Q: Here is the target, a DUF1653 domain-containing protein from the Microgenomates group: MKHKTQEELQKEVSNALGKVKVGELYVHYKHPDKYYVVEFVGVLENFEEVCVGYRALYGKGILWVRTLKDFMAKVEVEGKRVKRFSYVK

And here is the starting 64-residue minibinder: GPPLSPIPREEFDEIVRRYLFVRLPVRGPEARKNPAFVARAKKAIEHMARNFGVEVDASDYFKV

Where do they meet?

A: Two binder helices lie across the target's strands and nearby loops. The target offers a hydrophobic patch of Leu25, Tyr35, Val37 and Leu57, bordered by acidic Glu24 and Asp33 and by exposed backbone. All structures and outcomes here come from computation, not experiment. Each mutant is built on the best binder so far, the template.

Q: Binder Ala44 grazes target Leu25, and binder Asn51 hydrogen-bonds to and rests against target Tyr35. Will A44W with N51I let the binder engage more strongly?

A: No, far less strongly, by prediction. The mutant has no reliable placement. Tryptophan may crowd the interface and isoleucine cannot make the side-chain hydrogen bond, but their effects cannot be separated.

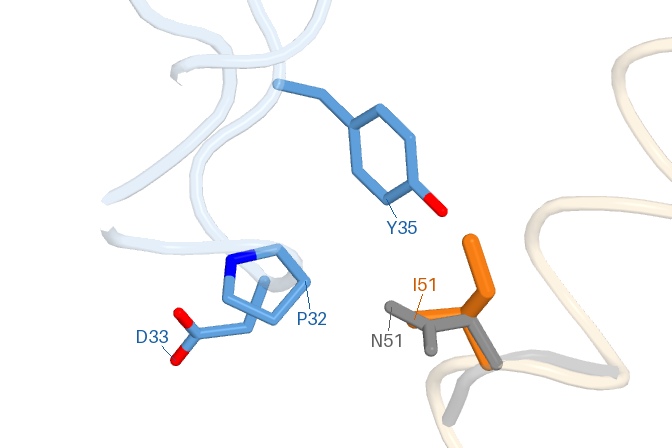
N51I, overlaid on the template's pose, with the old side chain gray, the new one orange, and target Pro32, Asp33 and Tyr35 blue. Here and below, any dashes link polar atoms that lie close in one sampled model; the description keeps to bonds found in a majority of the models.

Q: Arg40, in the binder's second helix, forms a salt bridge with target Glu24 and a hydrogen bond to the backbone of target Val88. Is binding better after R40Y, or not?

A: Not. It's predicted to be much worse, with no dependable pose. Tyrosine lacks the charge and flexible reach that probably let arginine link those two sites.

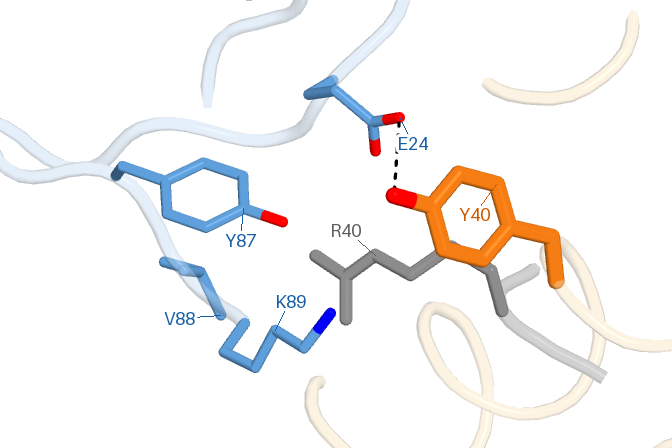
R40Y beside target Glu24, Tyr87, Val88 and Lys89.

Q: In the binder's first helix, Arg18 hydrogen-bonds to the target backbone at Leu57, Tyr58 and Gly59, and Tyr19 covers target Leu25, Val37 and Leu57. Binder Asn51 meets target Tyr35. I need a binder at least as good as the template. Does R18S with Y19I and N51L clear that bar?

A: No, it is expected to fall far short, and its position is uncertain. Losing hydrogen-bonding groups and an aromatic ring together may be too much, though no single edit can be blamed.

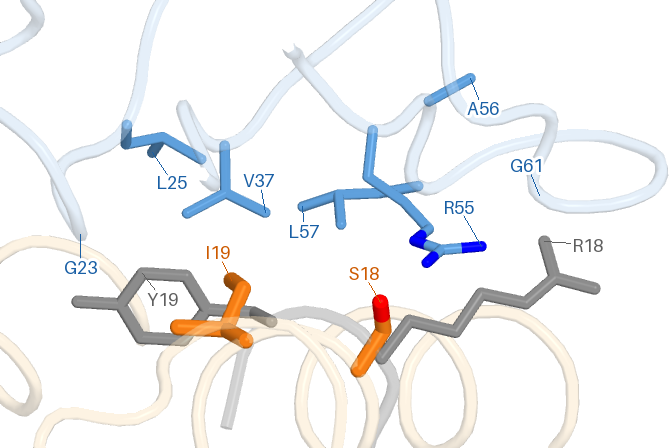
R18S and Y19I, overlaid on the template's pose, near target Leu25, Val37, Leu57 and Gly61.

Q: Binder Val22 sits against target Val37, Glu39 and Arg55. Binder Arg23 pairs with target Glu24 and bonds to the Gly23 backbone. Predict the consequence of V22I with R23K for target engagement.

A: Probably weaker engagement. Both new residues keep those contacts, while binder Leu4 gains target Pro32 and binder Arg18 loses its touch on target Gly61. The contacts don't explain the decline.

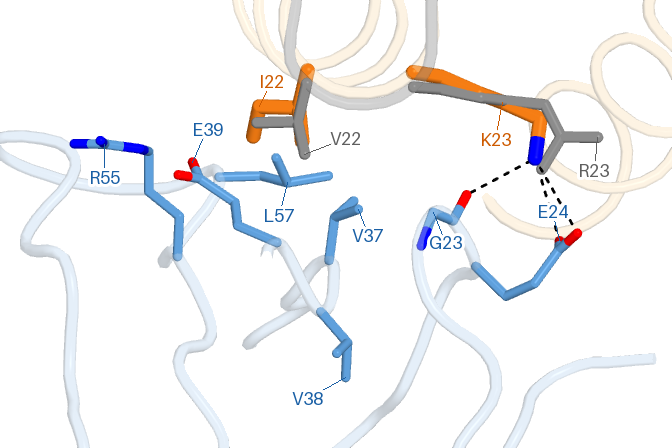
V22I and R23K with target Gly23, Glu24, Val37, Glu39 and Arg55.

Q: Back to binder Arg18, on the target's Leu57 to Gly59 loop, and binder Tyr19, on the hydrophobic patch. Will R18Q with Y19V strengthen engagement?

A: No, the prediction is far weaker engagement, without a trustworthy pose. Both replacements are shorter, so either or both may fail to reach their partners.

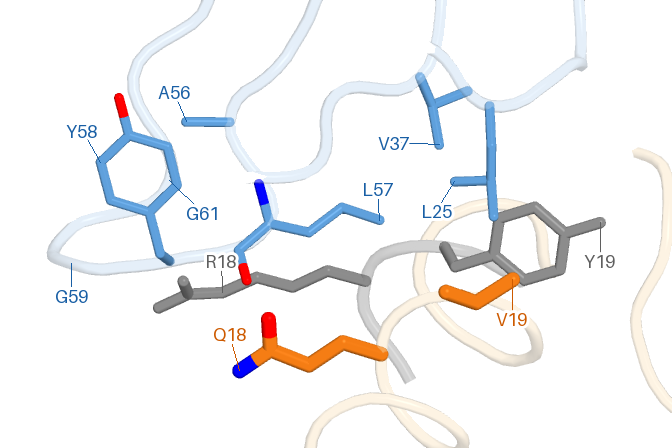
R18Q and Y19V near target Leu25, Val37, Leu57, Tyr58 and Gly59.

Q: Binder Ile15 leans on target Leu57, and binder Val22 on target Val37, Glu39 and Arg55. Is binding better after I15M with V22G?

A: No, modelled binding is much worse, and no clear arrangement emerges. Glycine removes a packing side chain and may loosen the helix, but methionine could contribute too.

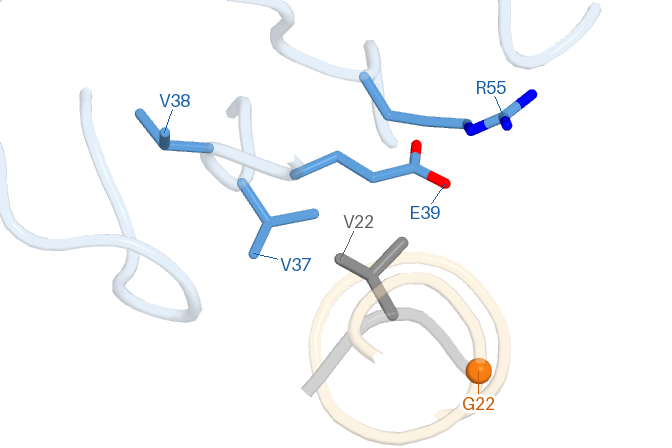
V22G, overlaid on the template's pose, by target Val37, Glu39 and Arg55.

Q: R40L replaces the binder arginine that links target Glu24 and Val88. Does this mutant at least match the template?

A: No, it falls far short in the prediction and cannot be placed reliably. Leucine suits a helix, but like tyrosine it is uncharged, which suggests that arginine's polar contacts matter here.

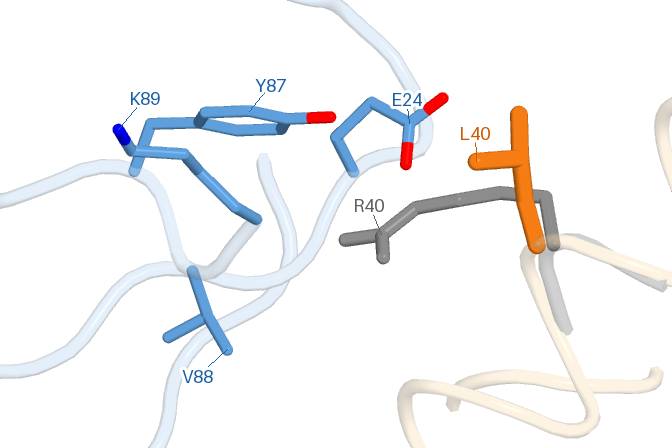
R40L, overlaid on the template's pose, with target Glu24, Tyr87, Val88 and Lys89.

Q: Binder Arg23 has its salt bridge to target Glu24 and its bond to the Gly23 backbone. What should R23Y do to engagement?

A: Probably make it much stronger, so this mutant becomes the template. Tyr23 only brushes those two target residues. Binder Arg40 gains a hydrogen bond to target Tyr87, and binder Arg18 slips off target Gly61. Removing one of several arginines around Glu24 might let Arg40 settle better, but the contacts don't fully explain so large a gain.

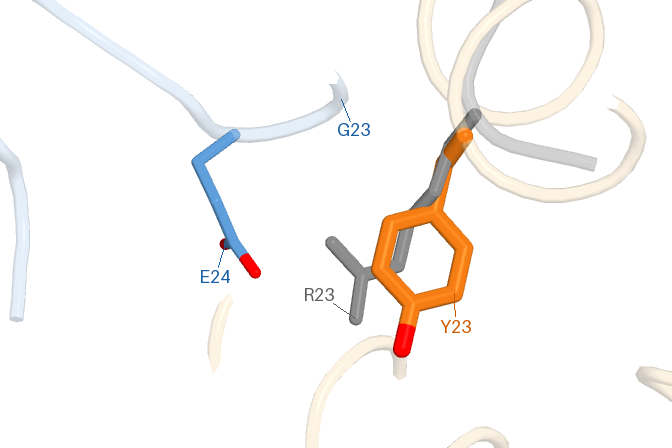
R23Y beside target Gly23 and Glu24.

Q: Binder Tyr23 now skims target Gly23 and Glu24, and binder Ile15 still contacts target Leu57. Will I15L with Y23T make the binder engage more strongly?

A: No, far less strongly, as computed, with no settled pose. Threonine is a poor helix former, and leucine may fit Leu57 differently. Either could be responsible.

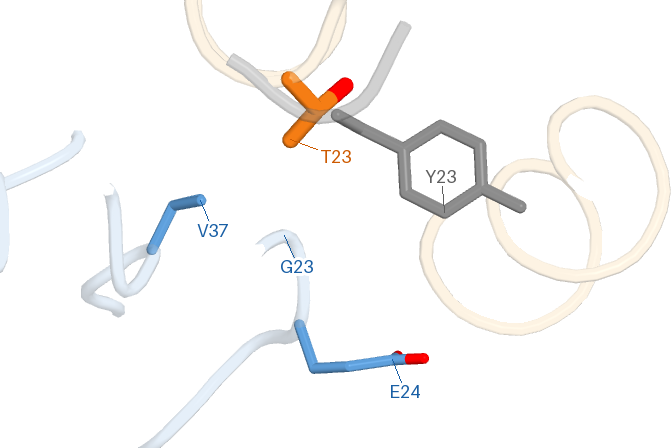
Y23T near target Gly23, Glu24 and Val37.

Q: In this template, binder Ser5 hydrogen-bonds to target Asp33, binder Val26 touches target Val22 and Gly23, and binder Ala44 rests on target Leu25. Is binding better after S5R, V26I and A44R, or not?

A: Not. It's predicted to be worse. Arg5 forms a salt bridge with Asp33, and Ile26 loses Gly23. Arg44 keeps Leu25 and reaches target Glu24, Tyr87, Val88 and Lys89, while binder Arg40 loses its bond to Val88. These two arginines may compete for partners, though the edits aren't separated. New contacts need not add up to a better design.

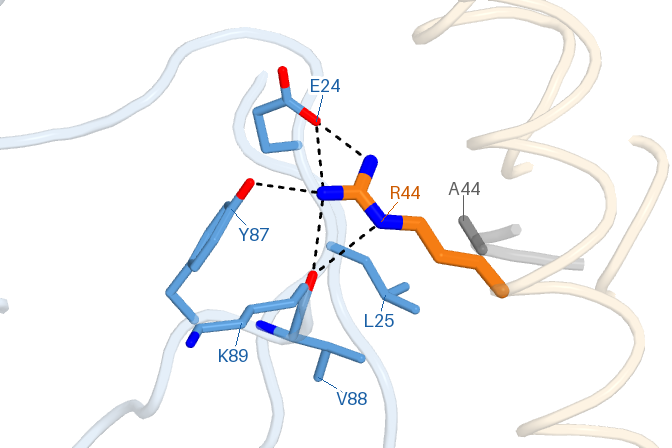
A44R among target Glu24, Leu25, Tyr87, Val88 and Lys89.

Q: Leu4, in a binder loop, lies against target Pro32 and Asp33, and binder Met48 against target Leu25 and Tyr35. Is L4W with M48A at least as good as the template?

A: No, it is predicted to fall far below it, with no convincing placement. Alanine probably leaves a gap over the hydrophobic patch, and tryptophan's bulk may add trouble.

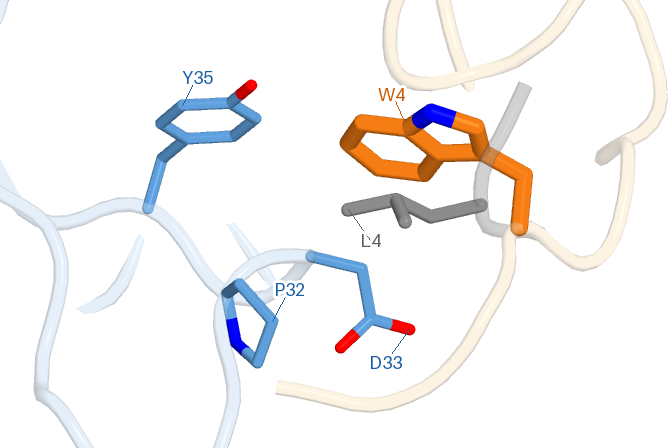
L4W, overlaid on the template's pose, near target Pro32, Asp33 and Tyr35.

Q: Binder Phe52 presses against target Asp33 and Tyr35. Predict the consequence of F52V.

A: Probably much weaker engagement. Val52 keeps Asp33 but no longer reaches Tyr35, suggesting that this position needs the span of an aromatic ring.

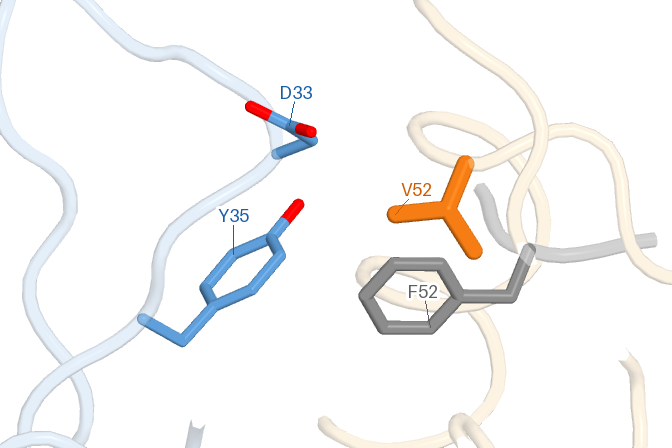
F52V with target Asp33 and Tyr35.

Q: Will M48S alone, replacing the binder methionine over target Leu25 and Tyr35, strengthen engagement?

A: No, it is expected to weaken it greatly, leaving the pose unresolved. Small, polar serine probably cannot fill that hydrophobic space, a reading that also fits the mutant with alanine there.

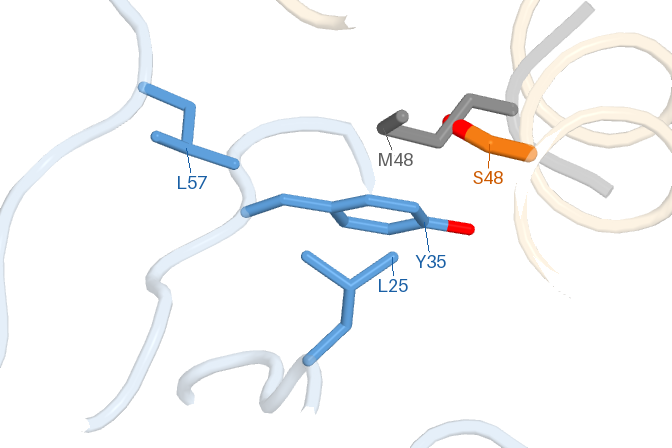
M48S near target Leu25, Tyr35 and Leu57.

Q: Binder Arg18 bonds to the backbone of target Leu57, Tyr58 and Gly59. Is binding better after R18K, or not?

A: Not. Predicted binding is far worse. Lys18 only grazes Leu57 and Gly59, the hydrogen bonds vanish, and binder Val26 loses target Gly23. Charge alone seems insufficient: arginine's broad guanidinium group can donate to several backbone carbonyls in a geometry lysine cannot copy.

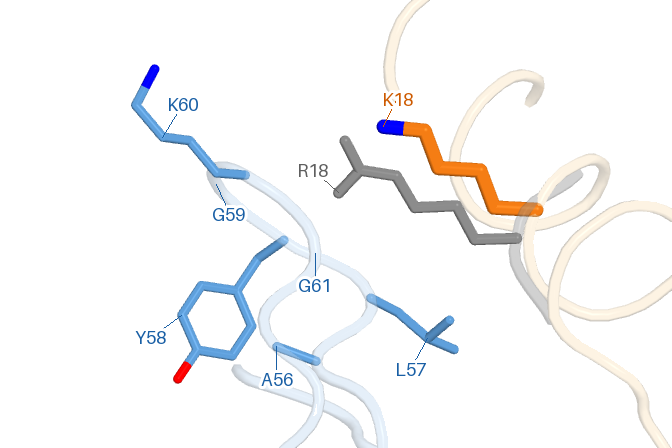
R18K beside target Leu57, Tyr58, Gly59 and Gly61.

Q: Binder Tyr19 currently contacts target Leu25 and Leu57, and binder Phe52 contacts target Asp33 and Tyr35. I need to match the template at least. Does Y19F with F52Y clear that bar?

A: Yes, and it is predicted to surpass it, so both edits enter the template. Phe19 covers target Val37 as well, while Tyr52 keeps its packing and adds a hydrogen bond to the Asp33 backbone. Binder Met48 gains target Leu57, binder Arg27 bonds to the backbone of target Gly23, and binder Arg40 trades its bond to target Tyr87 for packing. Plausibly a hydroxyl leaves a greasy site and appears where it has a partner, but neither edit can take sole credit.

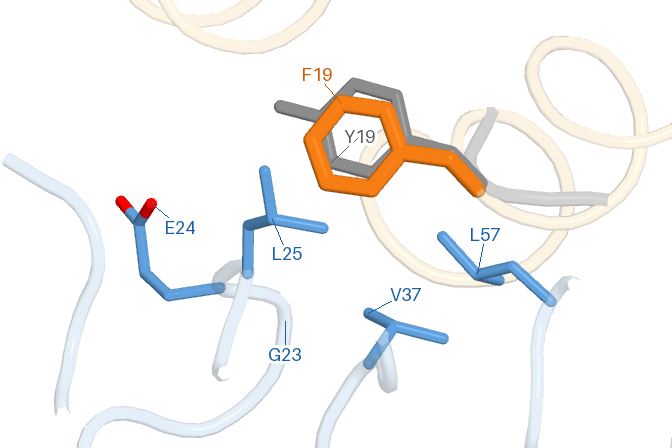
Y19F against target Leu25, Val37 and Leu57.

Q: Binder Ser5 and Pro6 now have no lasting target contact. Binder Asn51 bonds to the backbone of target Pro32 and to target Tyr35, on which it also rests. What do you predict for S5R, P6I and N51T?

A: Probably stronger engagement, and all three are carried forward. Arg5 forms a salt bridge with target Asp33, while Ile6 finds no regular partner. Thr51 gives up the Pro32 bond, keeps the Tyr35 bond and nestles against Asp33 and Tyr35. Binder Leu4 regains Pro32. Charge pairing and closer packing may help, but S5R also appeared in a poorer mutant, so its own contribution is unknown.

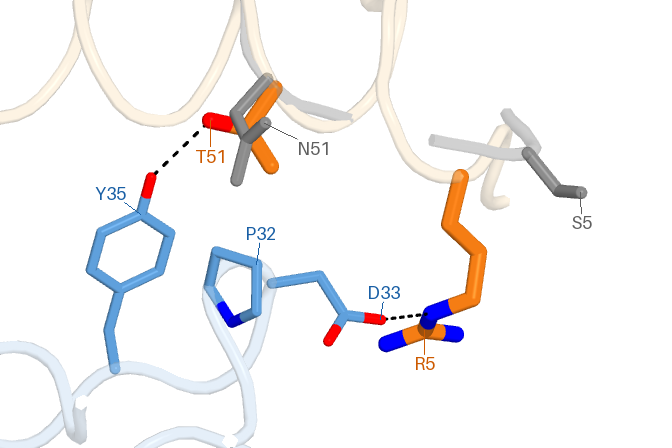
N51T and S5R with target Pro32, Asp33 and Tyr35.

Q: Which design comes out best overall?

A: The one carrying S5R, P6I, Y19F, R23Y, N51T and F52Y. It is predicted to bind far better than the start, with a confidently modelled interface. Its sequence is: GPPLRIIPREEFDEIVRRFLFVYLPVRGPEARKNPAFVARAKKAIEHMARTYGVEVDASDYFKV

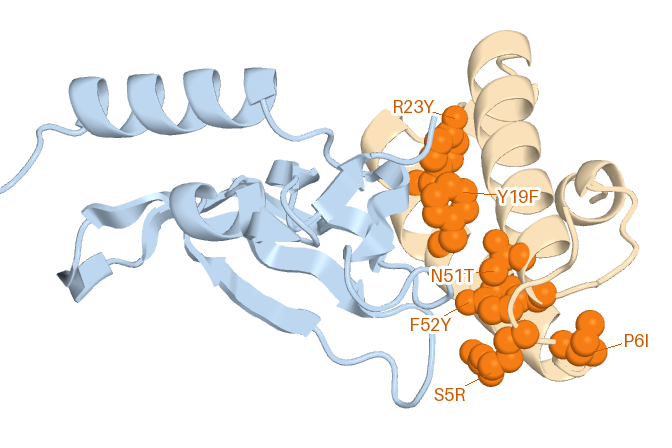
The final complex, with the target pale blue, the binder pale orange and side chains that differ from the start as orange spheres.

Q: So what does this target want from a binder?

A: The predictions favor a hydrophobic center held between arginines. Binder Ile15, Phe19, Val22 and Met48 together cover target Leu25, Tyr35, Val37 and Leu57. Binder Arg18 grips the target backbone from Leu57 to Gly59, and binder Arg40 links target Glu24 to the segment around Val88.

Near target Asp33 and Tyr35, they favor an aromatic ring at binder position 52, with Tyr52, Thr51 and Arg5 as the best combination seen. At binder position 23 they prefer tyrosine to arginine, despite the lost salt bridge.

They argue against replacing binder Arg18, even with lysine, putting tyrosine or leucine at 40, or shrinking 48 or 52. Less certainly, because other edits came along, they also discourage glycine at 22, small aliphatic residues at 19 and large side chains at 44.